Student: The target is YojE from Bacillales: MTENDTSEELLQAYLNIWNNRSVQHEHQQGKKGILSELVRRELLDENAHPRVRKSVYEKFYYSMKRLAESDLSSDKIHALTTVYLSEMEQLT

The starting antibody Fv, numbered sequentially along each chain, is: VH: QVQLVQSGAEVKKPGASVKVSCKASGYTFTDLYMNWVRQATGQGLEWMGWIYPGKDLTGYAQKFQGRVTMTRNTSISTAYMELSSLRSEDTAVYYCARNMDVPFSPAMDYWGQGTTVTVSS VL: QSVLTQPPSVSAAPGQKVTISCSGSSSNIGSRGVSWYQQLPGTAPKLLIYDNSFRPSGIPDRFSGSKSGTSATLGITGLQTGDEADYYCGTRDTSGELHMVFGGGTKLTVL

Predicted complex (target, then binder):
């Protein structure tokens, strides 16, 4: 990962795998790790009804597939993979 | 491009039922929740419920429980909302709205054009 | 009536800034992300802000959102006459399964 990968750039890269959403900067410092929080919510399948929620392992598989199929640079793919792995280690 | 196209305006008598359709295009219909939201003239938005077209699964707001049925036909990418035992208070514009294609937000990023339902005696 | 409370109206002159508040509870705004919708007269609502502060593609950065505790705020700078609309906040309410709730709406008048 290069020096050019800031928290904002990496968050934008994550959002871009989900239809090119823009990110407004917000100063909620007590909520640091916005990217980590979004990845955690994805892996927990929070938007799905409990009766049809996928396991964190199935979500991780689909997330890695989406990342591998994205247009992101290899540095951004590597950085995001590291975030996903970190969250998986906390959730399993 | 994502588009939700709803069926045309309806005029109904009290006690009847109405079924509004919402045809989706530009995305995988079975992947995302579809919501139904209504708005009476000069009033705010009122959420009615959701359907998950990929499974036979729905959830309804308590106010509409027992009167609303949400269904879909995946072969034509169309969602339906049926409201029975209509009253004059059900006169409103009815919208379908899909959840965003992101895993962390249920916000509704695409809305149909609305279907006016008028219930008059 | 509505679970989320918004002021019924706000007004400001072109070029000015306005804020619109949305007040809820621990079961909704306090625990879930807030979205904001603009409804121009005679049209369907349009998503402006999701998950408290994110903007979808195509929404200008003069629209902003924030959340503190059980309250959320939509900010609009550089007001234009075309911003005259109704604005709604929305969120998930954890007291029901995946239920969504809206504020009562705020009419913005640009004078």

None of these binders has been made or tested, so structures and outcomes alike are predictions.

VL Leu98, in CDR-L3, rests against target His49. How would binding shift with leucine 98 to tryptophan?

Tutor: It would probably not shift, so the starting design remains the parent, the best so far. Tryptophan also rests on His49, and its extra bulk finds no new partner.

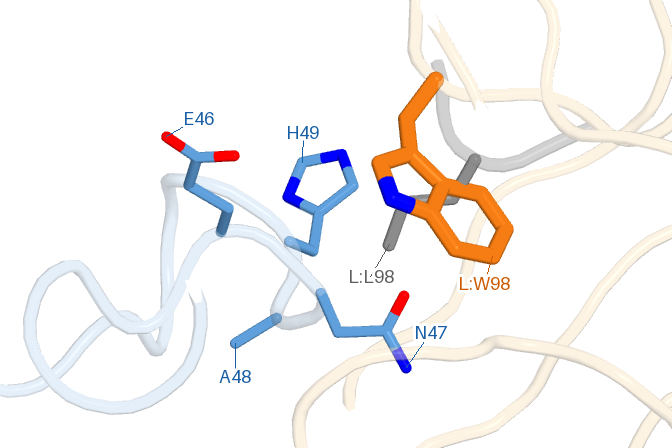
VL leucine 98 to tryptophan near target His49, with the old side chain gray, the new one orange and target residues blue. Only one of the repeated predictions is pictured each time, with dashes for its possible hydrogen bonds; the discussion ignores those that don't recur across predictions.

Student: VH Arg98, in CDR-H3, has no lasting target contact. Explain how arginine 98 to phenylalanine changes binding.

Tutor: It erodes predicted binding and is dropped. Phenylalanine makes no lasting contact either, but the binder shifts, and VH Phe104 loses target Tyr14. The arginine may support the loop's shape.

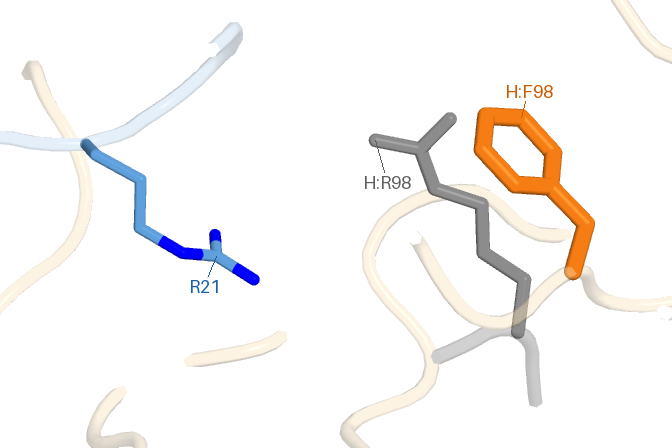
VH arginine 98 to phenylalanine, with target Arg21.

Student: VL Tyr50, in the framework, only grazes target Leu15 and Arg21. Is it true that tyrosine 50 to phenylalanine would leave binding unaffected?

Tutor: No, predicted binding rises, and this becomes the parent. Phenylalanine settles against target Val23, and VL Arg55 gains a hydrogen bond with target Gln24, backbone to backbone. Losing the hydroxyl probably suits the ring to this nonpolar spot.

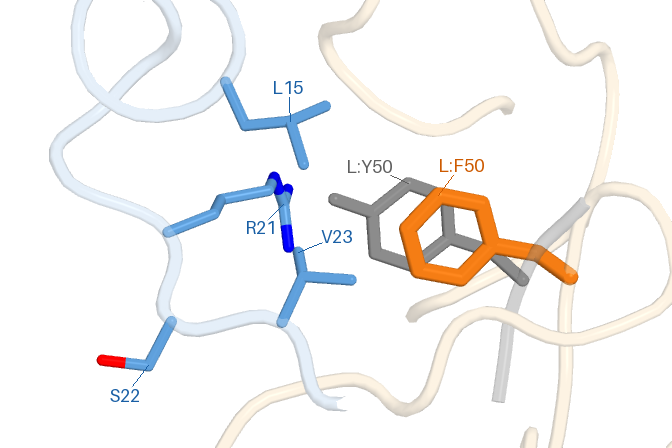
VL tyrosine 50 to phenylalanine, with target Leu15, Arg21 and Val23.

Student: VH Ser105, in CDR-H3, hydrogen-bonds through its backbone to target Asn47. How would binding shift with serine 105 to valine?

Tutor: It would likely weaken sharply, so serine stays. Valine loses that bond and only brushes Asn47. A branched side chain may not fit where the backbone needs to lie.

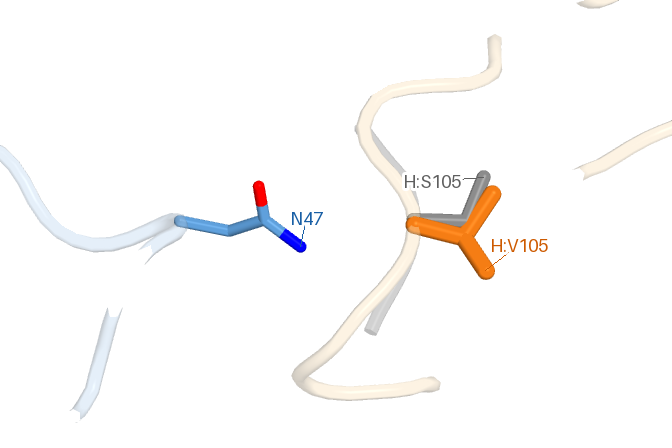
VH serine 105 to valine, with target Asn47.

Student: VL Ser53, in CDR-L2, hardly reaches target Gln24 and His25. What does serine 53 to phenylalanine do to binding?

Tutor: It boosts predicted binding and is carried forward. The ring reaches target Ile34, probably burying hydrophobic surface that serine is too short to cover.

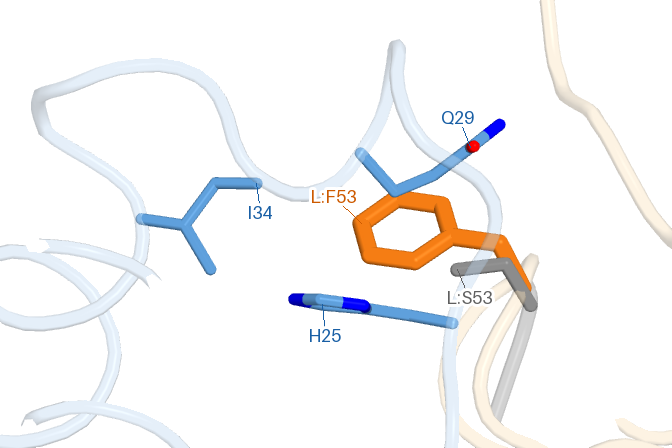
VL serine 53 to phenylalanine, with target His25 and Ile34.

Student: VH Ser105 still has its backbone bond to target Asn47. Would serine 105 to histidine leave binding unaffected?

Tutor: No, binding is expected to drop, and the parent stands. The bond is lost again, and new contacts between VL Arg92 and Asn47 do not compensate. Like valine, histidine may be too large here.

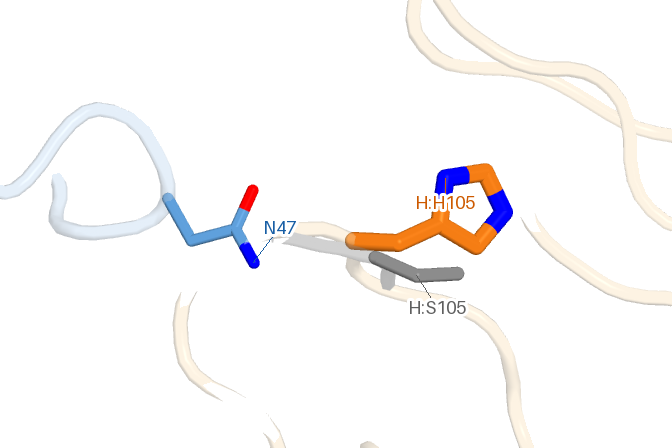
VH serine 105 to histidine, with target Asn47.

Student: VH Pro103, in CDR-H3, lies against target Trp18 and Glu42, and its backbone bonds to target Asn47. How would binding shift with proline 103 to glutamate?

Tutor: It would likely weaken greatly, so proline stays. Glutamate keeps the Trp18 and Asn47 contacts and forms salt bridges with target Lys59 and Arg66, but puts negative charge beside Glu42. VH Ser105 and VL Arg92 also lose existing bonds to Asn47, though others form. Proline's rigid ring probably shapes the loop, and repulsion may add to the cost of replacing it.

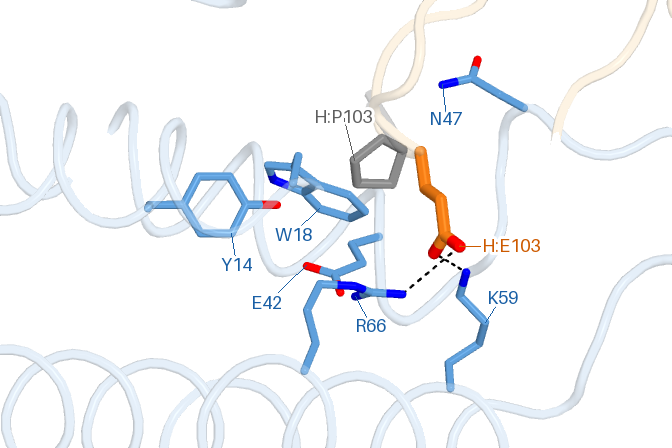
VH proline 103 to glutamate, with target Trp18, Glu42, Lys59 and Arg66.

Student: At that same VH site beside target Trp18 and Glu42, explain how proline 103 to tyrosine changes binding.

Tutor: It severely erodes predicted binding and is discarded. Tyrosine keeps proline's partners, yet VH Ser105 and VL Arg92 again lose bonds to target Asn47. Since tyrosine is uncharged, this points toward loop shape as the shared problem.

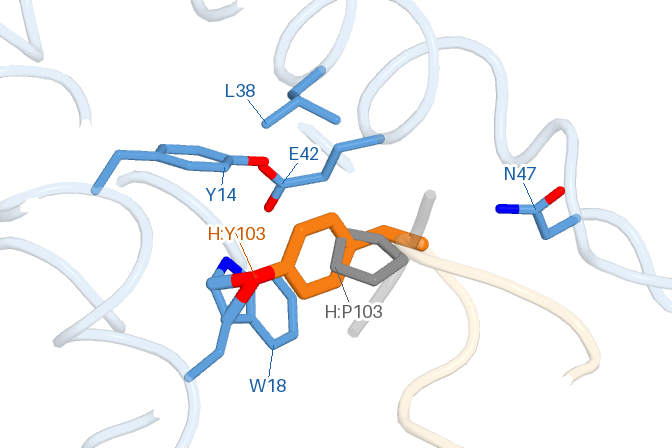
VH proline 103 to tyrosine, with target Trp18, Glu42 and Asn47.

Student: VL Asp51, in CDR-L2, forms a salt bridge with target Arg41. Is it true that aspartate 51 to tyrosine would leave binding unaffected?

Tutor: No, modelled binding rises, giving a new parent. Tyrosine lies along target Glu37, Leu38 and Arg41, hydrogen-bonding to both charged residues. The backbones of VL Ser31 and VH Val102 gain bonds to target Arg41 and Asn47, respectively. This broader fit apparently outweighs both the lost salt bridge and the approach of VL Arg32 to the similarly charged Arg41.

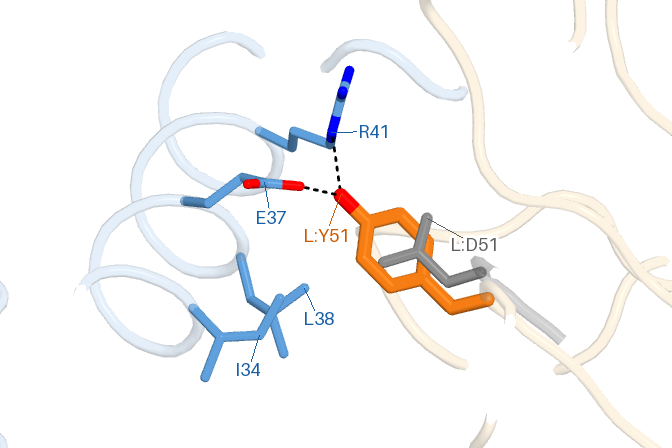
VL aspartate 51 to tyrosine, with target Glu37, Leu38 and Arg41.

Student: VL Glu97, in CDR-L3, hydrogen-bonds to target His49. How would binding shift with glutamate 97 to threonine?

Tutor: It would probably stay about level, so the parent is kept. Threonine gives up the bond but nestles against target His49 and Pro50, seemingly an even trade.

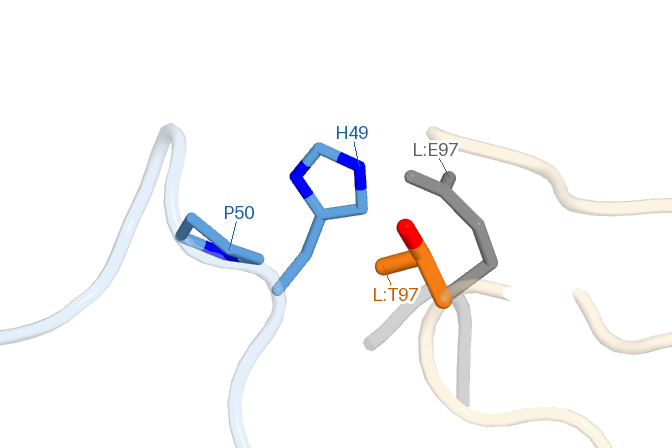
VL glutamate 97 to threonine, with target His49 and Pro50.

Student: VL Arg32, in CDR-L1, sits near target Arg41 and forms a salt bridge with target Glu46. How does arginine 32 to lysine change binding?

Tutor: It leaves predicted binding much as it is, and arginine stays. Lysine holds no consistent contact, so losing the attraction and relieving the repulsion may cancel out.

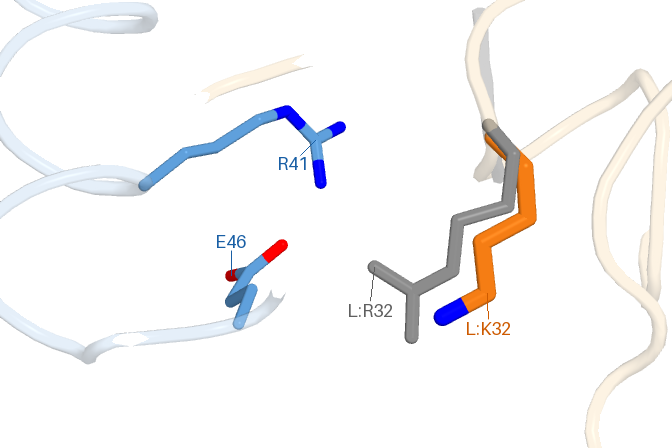
VL arginine 32 to lysine, with target Arg41 and Glu46.

Student: VH Leu57, in CDR-H2, touches target His49 and Val52. Would leucine 57 to isoleucine leave binding unaffected?

Tutor: Yes, essentially unaffected in the prediction, and the parent is unchanged. Isoleucine touches the same pair, suggesting that either branching pattern fits this patch.

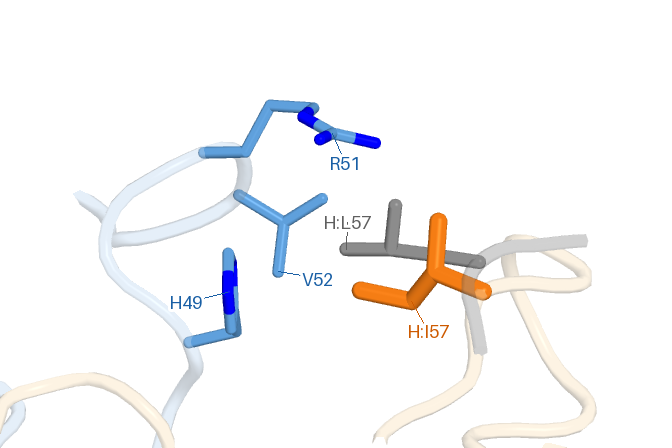
VH leucine 57 to isoleucine, with target His49 and Val52.

Student: Back at VH Ser105, with its backbone bond to target Asn47, how would binding shift with serine 105 to glutamate?

Tutor: It would likely weaken a great deal, so the edit is dropped. Glutamate merely skims target Arg41, forming no salt bridge. Both this position and VH Pro103 lose their backbone bonds to Asn47, again suggesting that a larger side chain displaces the loop.

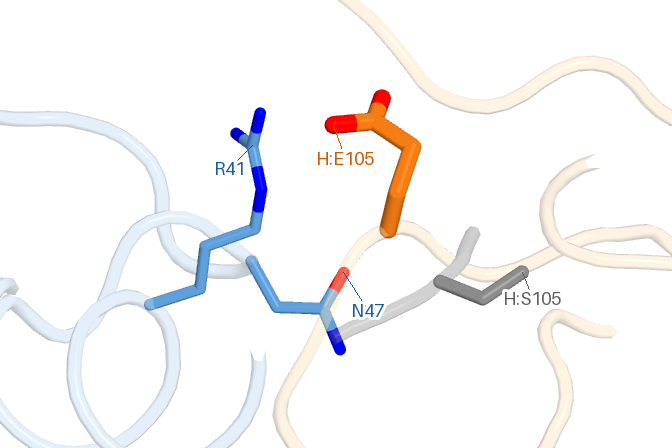
VH serine 105 to glutamate, with target Arg41 and Asn47.

Student: VH Pro103 still contacts target Trp18, Glu42 and Asn47. Explain how proline 103 to isoleucine changes binding.

Tutor: It erodes predicted binding heavily, and proline remains. Isoleucine keeps those contacts, but neighboring VH Phe104 loses target Arg41. Even a hydrophobic replacement falls short, plausibly because it cannot restrain the backbone as proline does.

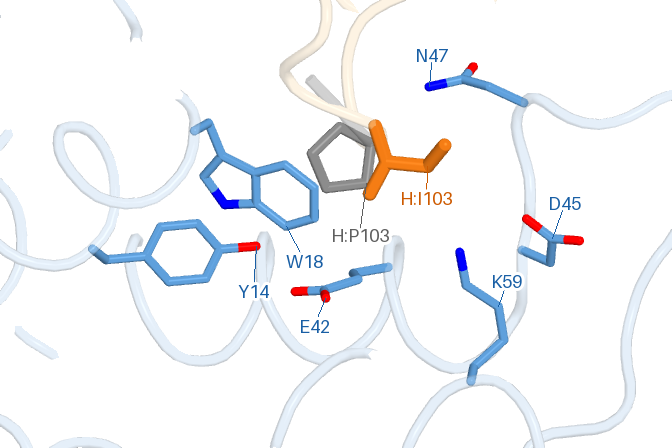
VH proline 103 to isoleucine, with target Trp18, Glu42 and Asn47.

Student: VH Arg98 still has no stable target contact. Is it true that arginine 98 to glutamine would leave binding unaffected?

Tutor: No, computed binding drops, so the parent stands. Glutamine has no stable contact either, while VH Leu57 loses target His49 and VH Val102 loses its bond to target Asn47. Contacts at the edited position cannot explain this, but an indirect role in supporting CDR-H3 would fit both replacements.

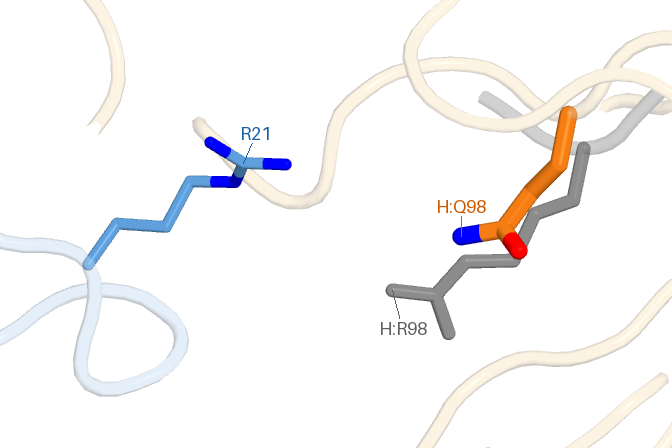
VH arginine 98 to glutamine, with target Arg21.

Student: Which design is best overall?

Tutor: The one carrying three VL edits: tyrosine 50 to phenylalanine, serine 53 to phenylalanine and aspartate 51 to tyrosine. It is predicted to bind far better than the start, with a confidently modelled interface.

Its sequence is: VH: QVQLVQSGAEVKKPGASVKVSCKASGYTFTDLYMNWVRQATGQGLEWMGWIYPGKDLTGYAQKFQGRVTMTRNTSISTAYMELSSLRSEDTAVYYCARNMDVPFSPAMDYWGQGTTVTVSS VL: QSVLTQPPSVSAAPGQKVTISCSGSSSNIGSRGVSWYQQLPGTAPKLLIFYNFFRPSGIPDRFSGSKSGTSATLGITGLQTGDEADYYCGTRDTSGELHMVFGGGTKLTVL

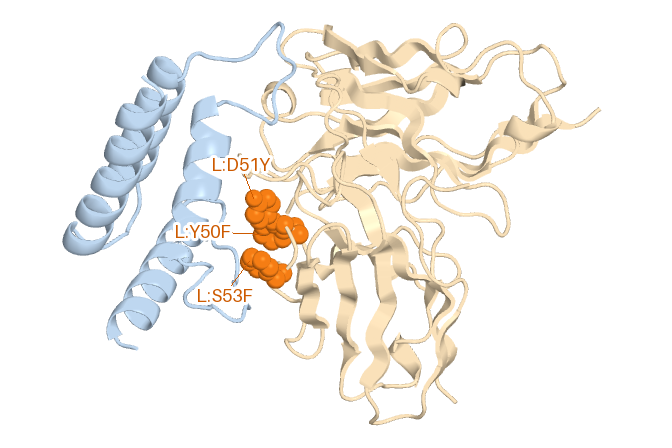
The final complex, with the target pale blue, the binder pale orange and side chains that differ from the start as orange spheres.

Student: What does this target want from a binder?

Tutor: The predictions favor aromatic side chains in and beside CDR-L2. That means phenylalanine at VL 50, although its Val23 contact does not persist in the final model, phenylalanine at VL 53 against target Ile34, and tyrosine at VL 51 to cover and hydrogen-bond target Glu37 and Arg41.

They also favor preserving CDR-H3, with rigid proline at VH 103 and small serine at VH 105 presenting backbone to target Asn47. Between them, VH Phe104 covers target Tyr14, Leu15, Leu38 and Arg41, though no edit tests it. Around target His49 there is more latitude, as the replacements at VH 57, VL 97 and VL 98 make little predicted difference.

The predictions argue against enlarging VH Ser105, replacing VH Pro103 even to gain salt bridges, or treating VH Arg98 as expendable because it lacks a target contact.